Side-chain swaps in an antibody against an Activator of Hsp90 ATPase 1 family protein

The starting design is an antibody Fv directed at an Activator of Hsp90 ATPase 1 family protein from Micrococcales. Every structure and binding outcome described here comes from computational prediction, not measurement.

Target: MPTYDVAVARLVEAPVGRVWAAWTTPEDLRAWWGPTGFTCPRAEVDLRVGGRIAVTMRAPQEWGGFEQHSAWTIIEASAPTLLRYVFRFTDADGWAITPAQAGIPAEGVPDEGRHEVLLTDLGDGRTELRMTEHGYTTTDARDMSRTGLEQCLDKLTALVETGRAERPAGAA

Starting design: VH: QITLKESGPTLVKPTQTLTLTCTFSGFSSEDPGVVLSWIRQPPGKALEWLASIAHRDHKNYNPSLKSRLTVTKDTSKNQVVLTMTNMDPVDTATYYCARSYLLPFGYWGQGTLVTVSS VL: DIQMTQSPSSLSTSVGDRVTITCRASQDVDVMLAWYQQKPGKAPKLLIYDAKHLYSGVASRFSGSGSGTDFTFTISSLQPEDVATYFCQQSRKTPYTFGQGTKLEIK

The predicted pose of the binder on its target:
Amino acid sequence: MPTYDVAVARLVEAPVGRVWAAWTTPEDLRAWWGPTGFTCPRAEVDLRVGGRIAVTMRAPQEWGGFEQHSAWTIIEASAPTLLRYVFRFTDADGWAITPAQAGIPAEGVPDEGRHEVLLTDLGDGRTELRMTEHGYTTTDARDMSRTGLEQCLDKLTALVETGRAERPAGAA
Amino acid sequence: QITLKESGPTLVKPTQTLTLTCTFSGFSSEDPGVVLSWIRQPPGKALEWLASIAHRDHKNYNPSLKSRLTVTKDTSKNQVVLTMTNMDPVDTATYYCARSYLLPFGYWGQGTLVTVSS
Amino acid sequence: DIQMTQSPSSLSTSVGDRVTITCRASQDVDVMLAWYQQKPGKAPKLLIYDAKHLYSGVASRFSGSGSGTDFTFTISSLQPEDVATYFCQQSRKTPYTFGQGTKLEIK
């Protein structure tokens, strides 16, 4: 069965080390993880092969503030340039669940997705960010996931370029 | 394939209650982040958002019309129903059902023209 | 309620020309601004979300920019099939509100 990848490239006006920290620091993840309008109330990082990054995104309160959880099991972490992990949805206690159990539109979304973050130092205080997500089996699922990723990366970019990502009400 | 289709009467008399049904496919109304909305467009005028319903029956209504509107859903039938009371000729419009996931209305039904006339 | 004001209300120009339409919100909507295309008798079609991102399947000649209260929609090179009404919509606060639209025609 064919698979369709998400592939996004961004020029980020920040040093490679700063962009790396945004992906690997719990405080930074809490500032940017989640699509537009979402917050990230919890982030935990165990940055080693076999360790996990565990994050929660929370919907806006006008839609009930529902939460989605995920865990990223690290398969490679070569600071400051490469982070590769396996993405899974989890329940609030960190146990793996299917995309359908997580309550997203689940057709075409893999139970496990291999993700890659590649950071290239451009040498002038700028970084090229390349993000790849593998394993989607429909173009609709791939496109939906790309939309969410683009929204997350907008917040990451704002955080690292200006020192601004708004801490929403309810972040504790 | 995500689709939405509006159905209901095309002619309504003043003071009557309008009931419109949106039948959809390709997703569940219980998916978190999915919002189903009713939006109308009077001939030649701007779109006006009426009401939305999300999972766990979270609802939002346009405050200017809230006393006249009810939105409900039937998850087993893949339907969302709009009821609008005390119809008036100024309510003549094309009524759309639309779906948003995370953000703006990416999927729309074809719309149904409702004329309010004696 | 957040009022959305578009300019111009109508525009007539030539194939290949650059088209620019503006949208102003009466309150800060951050980047939560979308642009739609609507042809006569048809439902709106989403073109741009979050002020600047192309929706899936939308041609690259369409673009958007802005944040806060002032937003711009651009068609880099007008094509015959782009004849339509274009409007913005904010999703920062309910009630969600739409611009009155800009009717685009070809000379």
């Amino acid at each position: 069965m064919p698979t369709y990848d998400v592939a996004v490239a961004r020029l980020v006006e920040a040093p490679v080390g700063r962009v790396w920290a945004a992906w690997t620091t719990p405080e930074d993840l809490r500032a940017w993880w989640g699509p537009t309008g979402f917050t990230c109330p919890r982030a935990e990082v165990d940055l080693r092969v076999g360790g996990r990054i565990a994050v929660t995104m929370r919907a806006p309160q006008e839609w009930g503030g529902f939460e989605q959880h995920s865990a990223w099991t690290i398969i490679e972490a070569s600071a400051p340039t490469l982070l590769r992990y396996v993405f899974r949805f989890t329940d609030a206690d960190g146990w793996a669940i299917t995309p359908a159990q997580a309550g997203i539109p689940a057709e075409g979304v893999p139970d496990e997705g291999r993700h890659e973050v590649l950071l290239t130092d451009l040498g002038d205080g700028r970084t090229e960010l390349r993000m790849t997500e593998h394993g989607y089996t429909t173009t609709d699922a791939r496109d939906m996931s790309r939309t969410g990723l683009e929204q997350c990366l907008d917040k990451l970019t704002a955080l690292v370029e200006t020192g601004r990502a708004e801490r929403p009400a309810g972040a504790a | 394939q995500i689709t939405l289709k509006e159905s209901g009467p095309t002619l309504v008399k003043p003071t009557q209650t309008l009931t419109l049904t949106c039948t959809f496919s390709g997703f569940s109304s219980e998916d978190p982040g999915v919002v189903l909305s009713w939006i109308r467009q009077p001939p030649g005028k701007a779109l006006e958002w009426l009401a939305s319903i999300a999972h766990r029956d979270h609802k939002n209504y346009n405050p200017s019309l809230k006393s006249r509107l009810t939105v409900t859903k039937d998850t087993s039938k893949n339907q969302v129903v709009l009821t609008m009371t005390n119809m008036d000729p100024v309510d003549t419009a094309t009524y759309y059902c639309a779906r948003s996931y995370l953000l703006p209305f990416g999927y729309w039904g074809q719309g149904t023209l409702v004329t309010v006339s004696s | 309620d957040i009022q959305m004001t578009q300019s111009p209300s109508s525009l007539s120009t030539s194939v290949g020309d650059r088209v620019t339409i503006t949208c102003r919100a009466s309150q800060d909507v951050d980047v939560m601004l979308a642009w739609y295309q609507q042809k006569p008798g048809k439902a709106p079609k989403l073109l741009i979300y979050d002020a600047k991102h192309l929706y899936s399947g939308v041609a690259s000649r369409f673009s958007g920019s802005g944040s806060g209260t002032d937003f711009t929609f651009t068609i880099s090179s007008l094509q015959p099939e782009d004849v339509a009404t274009y409007f913005c919509q904010q999703s920062r606060k309910t009630p969600y509100t739409f611009g009155q639209g800009t009717k685009l025609e070809i000379k």

Residues are numbered sequentially along each chain, not by an antibody convention. Heavy-chain CDR-H1 and CDR-H2 lie against the target loops bearing W63, F66 and G103 to P105, while CDR-H3 reaches target P35, F38 and M144. The light chain meets target T36 and a helical surface that includes T147, Q151 and D154. Each mutant is built on and compared with the template, meaning the best design so far.

1. Heavy-chain L103Y swaps a CDR-H3 leucine that only grazes target Q151. When it is modeled, the complex is greatly destabilized, and the template keeps leucine. No reliable binding pose emerges, so new contacts cannot be described. The tyrosine ring may be too bulky to fit beside the target helix.

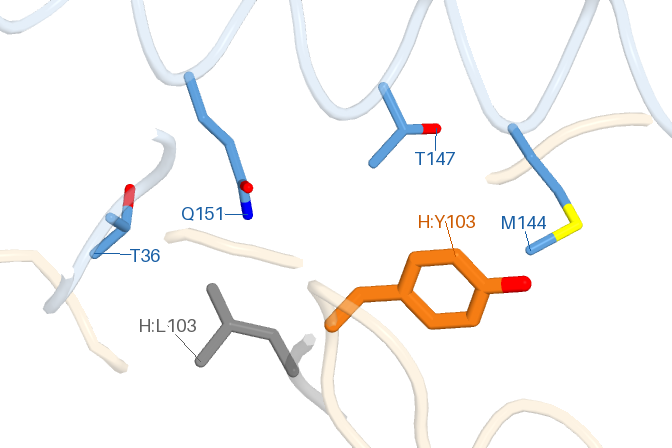
Heavy-chain L103Y, with the old side chain in gray, the new one in orange, and target T36, M144, T147 and Q151 in blue. These views use one predicted model apiece and draw its polar contacts as dashes; the text goes by what most predictions agree on, which may be fewer bonds.

2. Heavy-chain P32A replaces a CDR-H1 proline resting against target F66 and G103. What this swap is predicted to do to binding is strengthen it, and the mutant becomes the template. Alanine still touches F66 and forms a backbone-to-backbone hydrogen bond with G103. Proline restricts the backbone and lacks an amide hydrogen, so removing it plausibly allows this pairing.

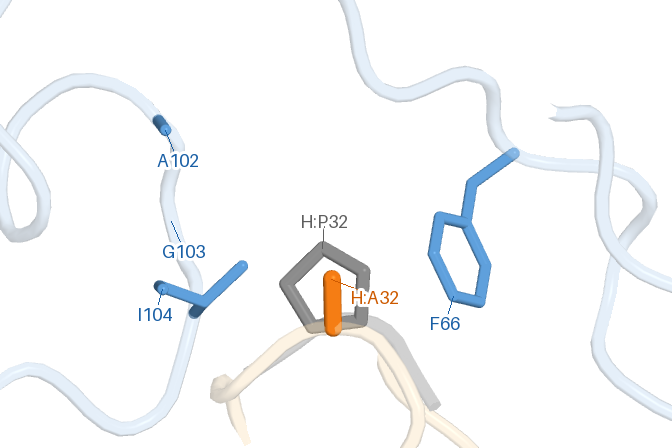
Heavy-chain P32A beside target F66, A102, G103 and I104.

3. Light-chain Y49A shortens a framework tyrosine that leans on target T147. This mutant's predicted binding falls far short of the template's, so the swap is discarded. The antibody can no longer be placed with confidence, suggesting that a methyl group gives too little support opposite the helix.

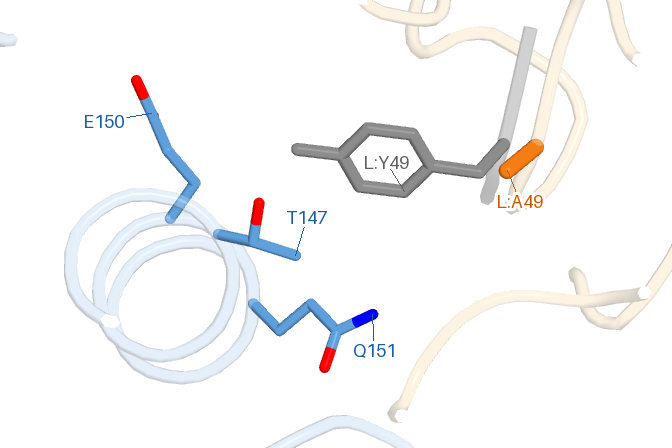
Light-chain Y49A with target T147, E150 and Q151.

4. Consider heavy-chain H55Y, at a CDR-H2 histidine touching target F66. It tends to leave predicted binding alone, and histidine stays. Tyrosine meets the same phenylalanine, so one ring apparently serves as well as the other.

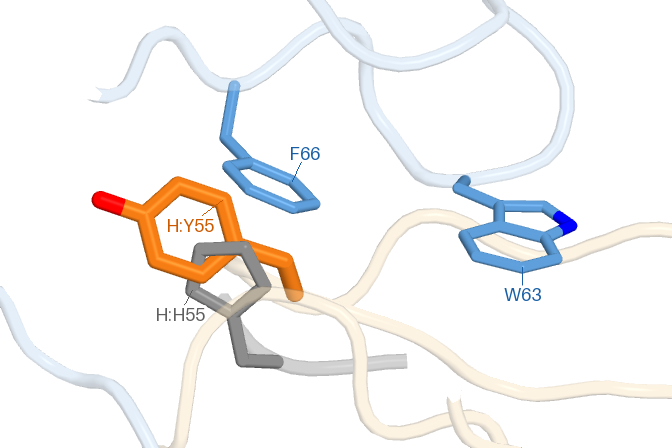
Heavy-chain H55Y near target W63 and F66.

5. Heavy-chain G33F adds a side chain where a CDR-H1 glycine just brushes target W63 and F66. Given this swap, predicted binding rises sharply, and the mutant becomes the template. The ring nestles against target F38, M57, W63, F66 and I104, probably filling a hydrophobic hollow that glycine leaves empty. Neighbors adjust too: heavy-chain N60 and light-chain T94 now reach target E62, while heavy-chain D31, Y101 and L102 let go of target I104, P105 and F38, respectively.

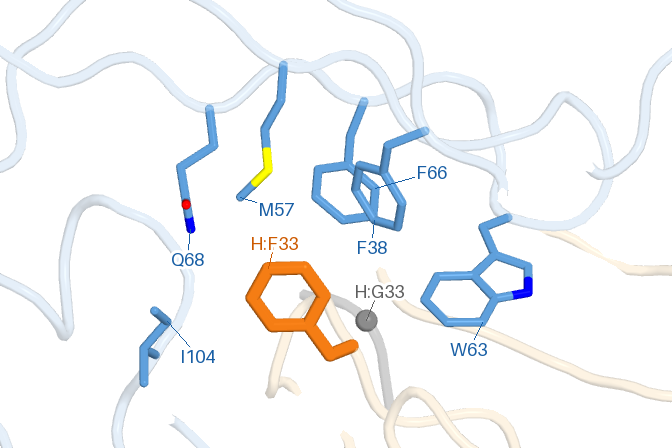
Heavy-chain G33F among target F38, M57, W63, F66, Q68 and I104.

6. Light-chain Y49R puts arginine in place of the tyrosine lying on target T147. When it is modeled, the complex is essentially unaffected, and tyrosine stays. Arginine keeps the T147 contact and forms a salt bridge with target E150, but light-chain D50 loses its hydrogen bond to target T36, along with its close approach to the like-charged D154. These gains and losses may cancel.

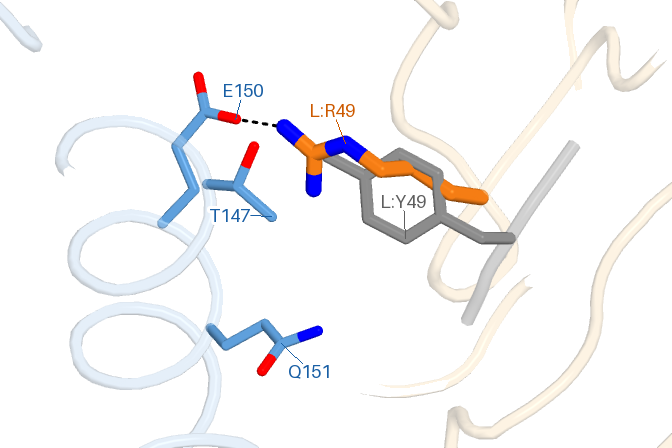
Light-chain Y49R opposite target T147, E150 and Q151.

7. Light-chain Y96F removes the hydroxyl from a CDR-L3 tyrosine that, in this template, only skims target E62 and W63. The expected effect is to leave binding as it is, so the swap is not kept. Phenylalanine makes just a glancing contact with E62, and the hydroxyl seems to contribute little.

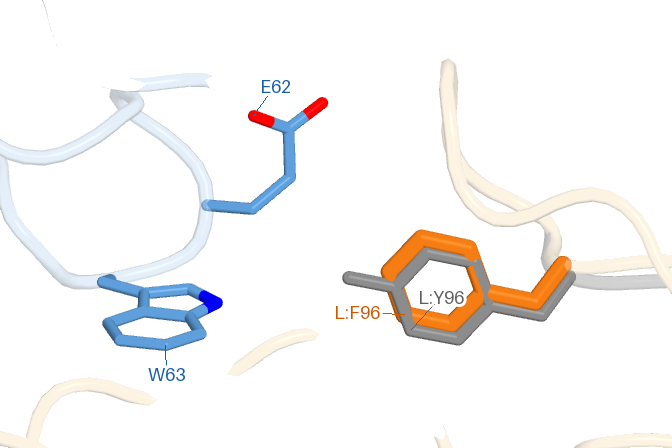
Light-chain Y96F beside target E62 and W63.

8. Heavy-chain D31Y exchanges a CDR-H1 aspartate that sits against target P105. The mutant underperforms the template in predicted binding and is set aside. Tyrosine touches the same proline, so the contacts do not explain the decline.

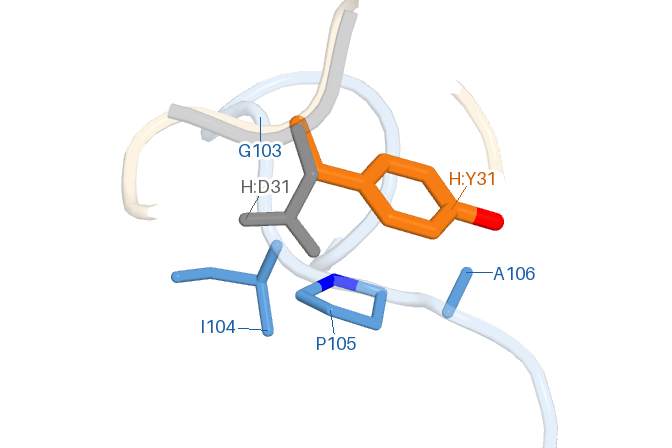
Heavy-chain D31Y with target G103, I104, P105 and A106.

9. Consider heavy-chain A32L, which enlarges the alanine touching target F66 and G103. It tends to make little difference to modeled binding, and the template keeps alanine. Leucine preserves both contacts and the backbone hydrogen bond to G103, though heavy-chain N60 slips off target E62. Taken with the proline result, this suggests that the backbone matters more here than side-chain size.

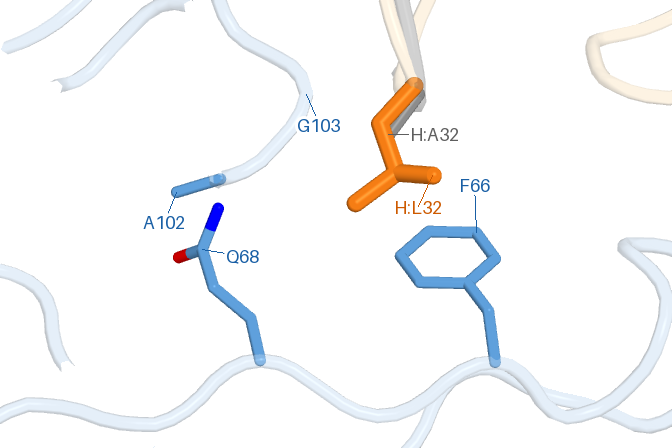
Heavy-chain A32L near target F66, Q68, A102 and G103.

10. Heavy-chain L103V trims the CDR-H3 leucine, which by now rests on target T147. With this swap, computed binding rises, and valine enters the template. Valine itself scarcely reaches T147, but neighboring heavy-chain L102 now settles against that threonine. A smaller residue may let the loop seat better, consistent with the poor showing of tyrosine here.

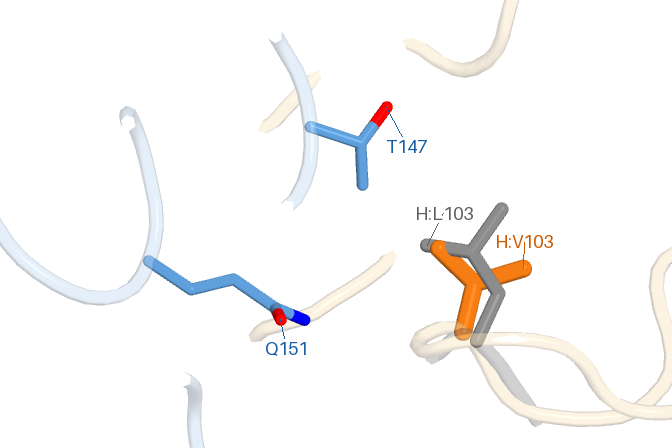
Heavy-chain L103V opposite target T147 and Q151.

11. Heavy-chain V35I lengthens a CDR-H1 valine in contact with target W63. When it is modeled, the complex is about as stable as before, and valine stays. Isoleucine still meets W63, light-chain Y96 gains a hydrogen bond to that tryptophan, and heavy-chain H55 regains contact with target F66. Heavy-chain H58, however, loses a hydrogen bond to the backbone of target Q61, perhaps offsetting the gains.

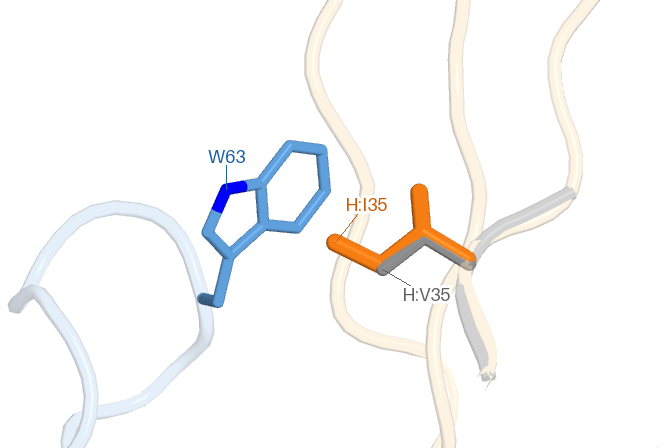
Heavy-chain V35I beside target W63.

12. Heavy-chain V103S puts a small polar residue where valine lightly touches target T147. What this does to binding, by prediction, is weaken it, so valine remains. Serine makes no consistent contact with the target. Since valine also beats leucine, and tyrosine fares badly, the position seems to need modest nonpolar bulk.

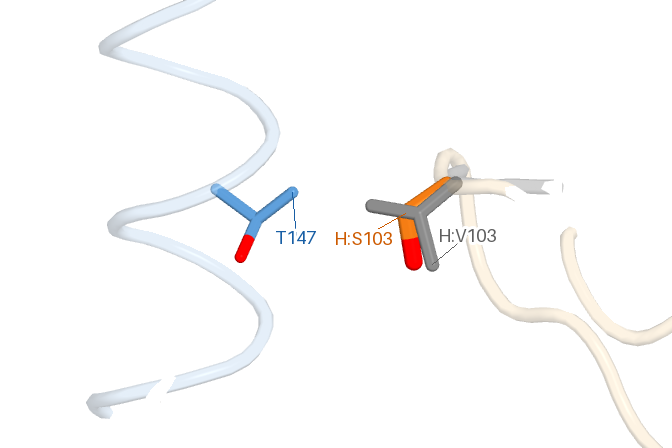
Heavy-chain V103S with target T147.

13. Light-chain Y49H substitutes a smaller ring for the tyrosine against target T147. The mutant's predicted binding parallels that of the template, which is retained. Histidine only brushes target T147 and Q151, while light-chain D50 no longer sits close to target D154. Reduced repulsion between these aspartates may compensate for looser packing, with histidine still supplying bulk that alanine lacks.

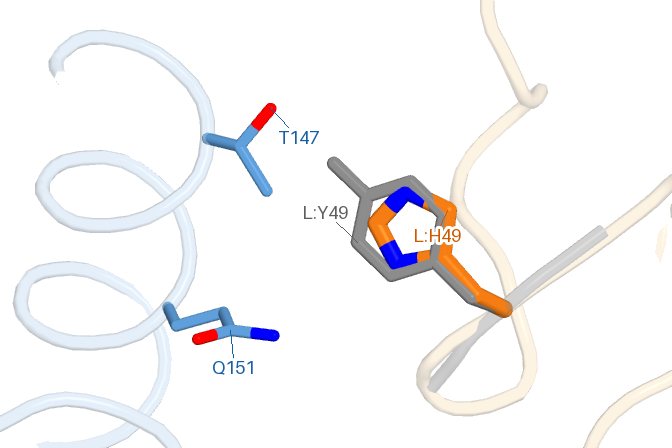
Light-chain Y49H near target T147 and Q151.

14. Consider heavy-chain D31V, a nonpolar replacement for the aspartate on target P105. It tends to worsen predicted binding, and aspartate stays. Valine touches both I104 and P105 of the target, and heavy-chain F33 reaches target A59. Target F66 gains heavy-chain H55 and R56 as neighbors but loses A32. These contacts offer no clear explanation, though the decline with tyrosine as well hints that aspartate's charge or polarity is useful.

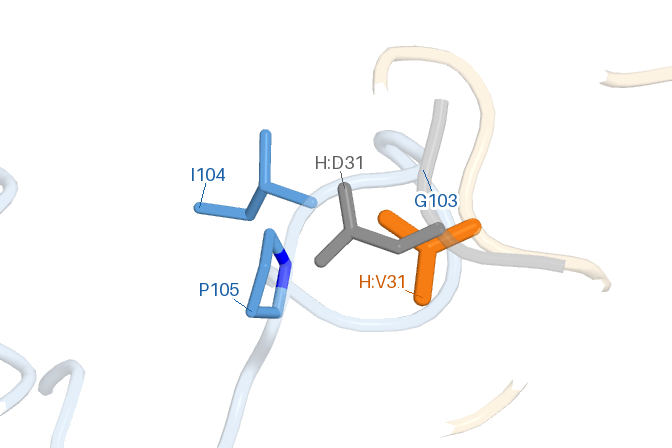
Heavy-chain D31V beside target G103, I104 and P105.

The best design overall carries heavy-chain P32A, G33F and L103V, with the light chain unchanged. It is predicted to bind far better than the starting design, and its interface is modeled with confidence.

Final design: VH: QITLKESGPTLVKPTQTLTLTCTFSGFSSEDAFVVLSWIRQPPGKALEWLASIAHRDHKNYNPSLKSRLTVTKDTSKNQVVLTMTNMDPVDTATYYCARSYLVPFGYWGQGTLVTVSS VL: DIQMTQSPSSLSTSVGDRVTITCRASQDVDVMLAWYQQKPGKAPKLLIYDAKHLYSGVASRFSGSGSGTDFTFTISSLQPEDVATYFCQQSRKTPYTFGQGTKLEIK

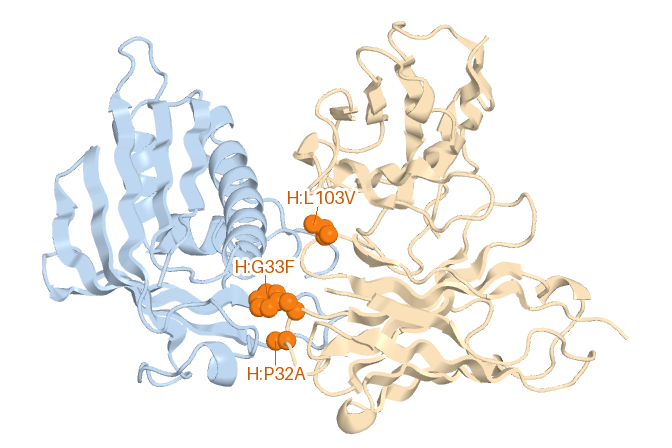
The whole final complex, with the target in pale blue, the antibody in pale orange, and the side chains that differ from the start as orange spheres.

On the target's loop side, the predictions favor a large hydrophobic ring at heavy-chain position 33, where phenylalanine ends up against target F38, M57, F66, Q68 and I104. Heavy-chain position 32 needs a backbone able to pair with target G103, which alanine and leucine both provide, and position 31 does better with aspartate than with tyrosine or valine. Nearby, heavy-chain V35 and H58 flank target W63, and heavy-chain H58 and N60 hydrogen-bond to that loop's backbone.

Along the helix, the predictions favor compact, nonpolar valine at heavy-chain position 103, with neighboring L102 lying on target P35 and T147. Light-chain position 49 needs a substantial side chain, whether tyrosine, arginine or histidine. Light-chain D50 hydrogen-bonds to target T36 and Q151, and light-chain H53 to target D154, although no swap tests either. The choices to avoid are proline at heavy-chain 32, glycine at 33, a bulky ring or small polar residue at 103, and alanine at light-chain 49.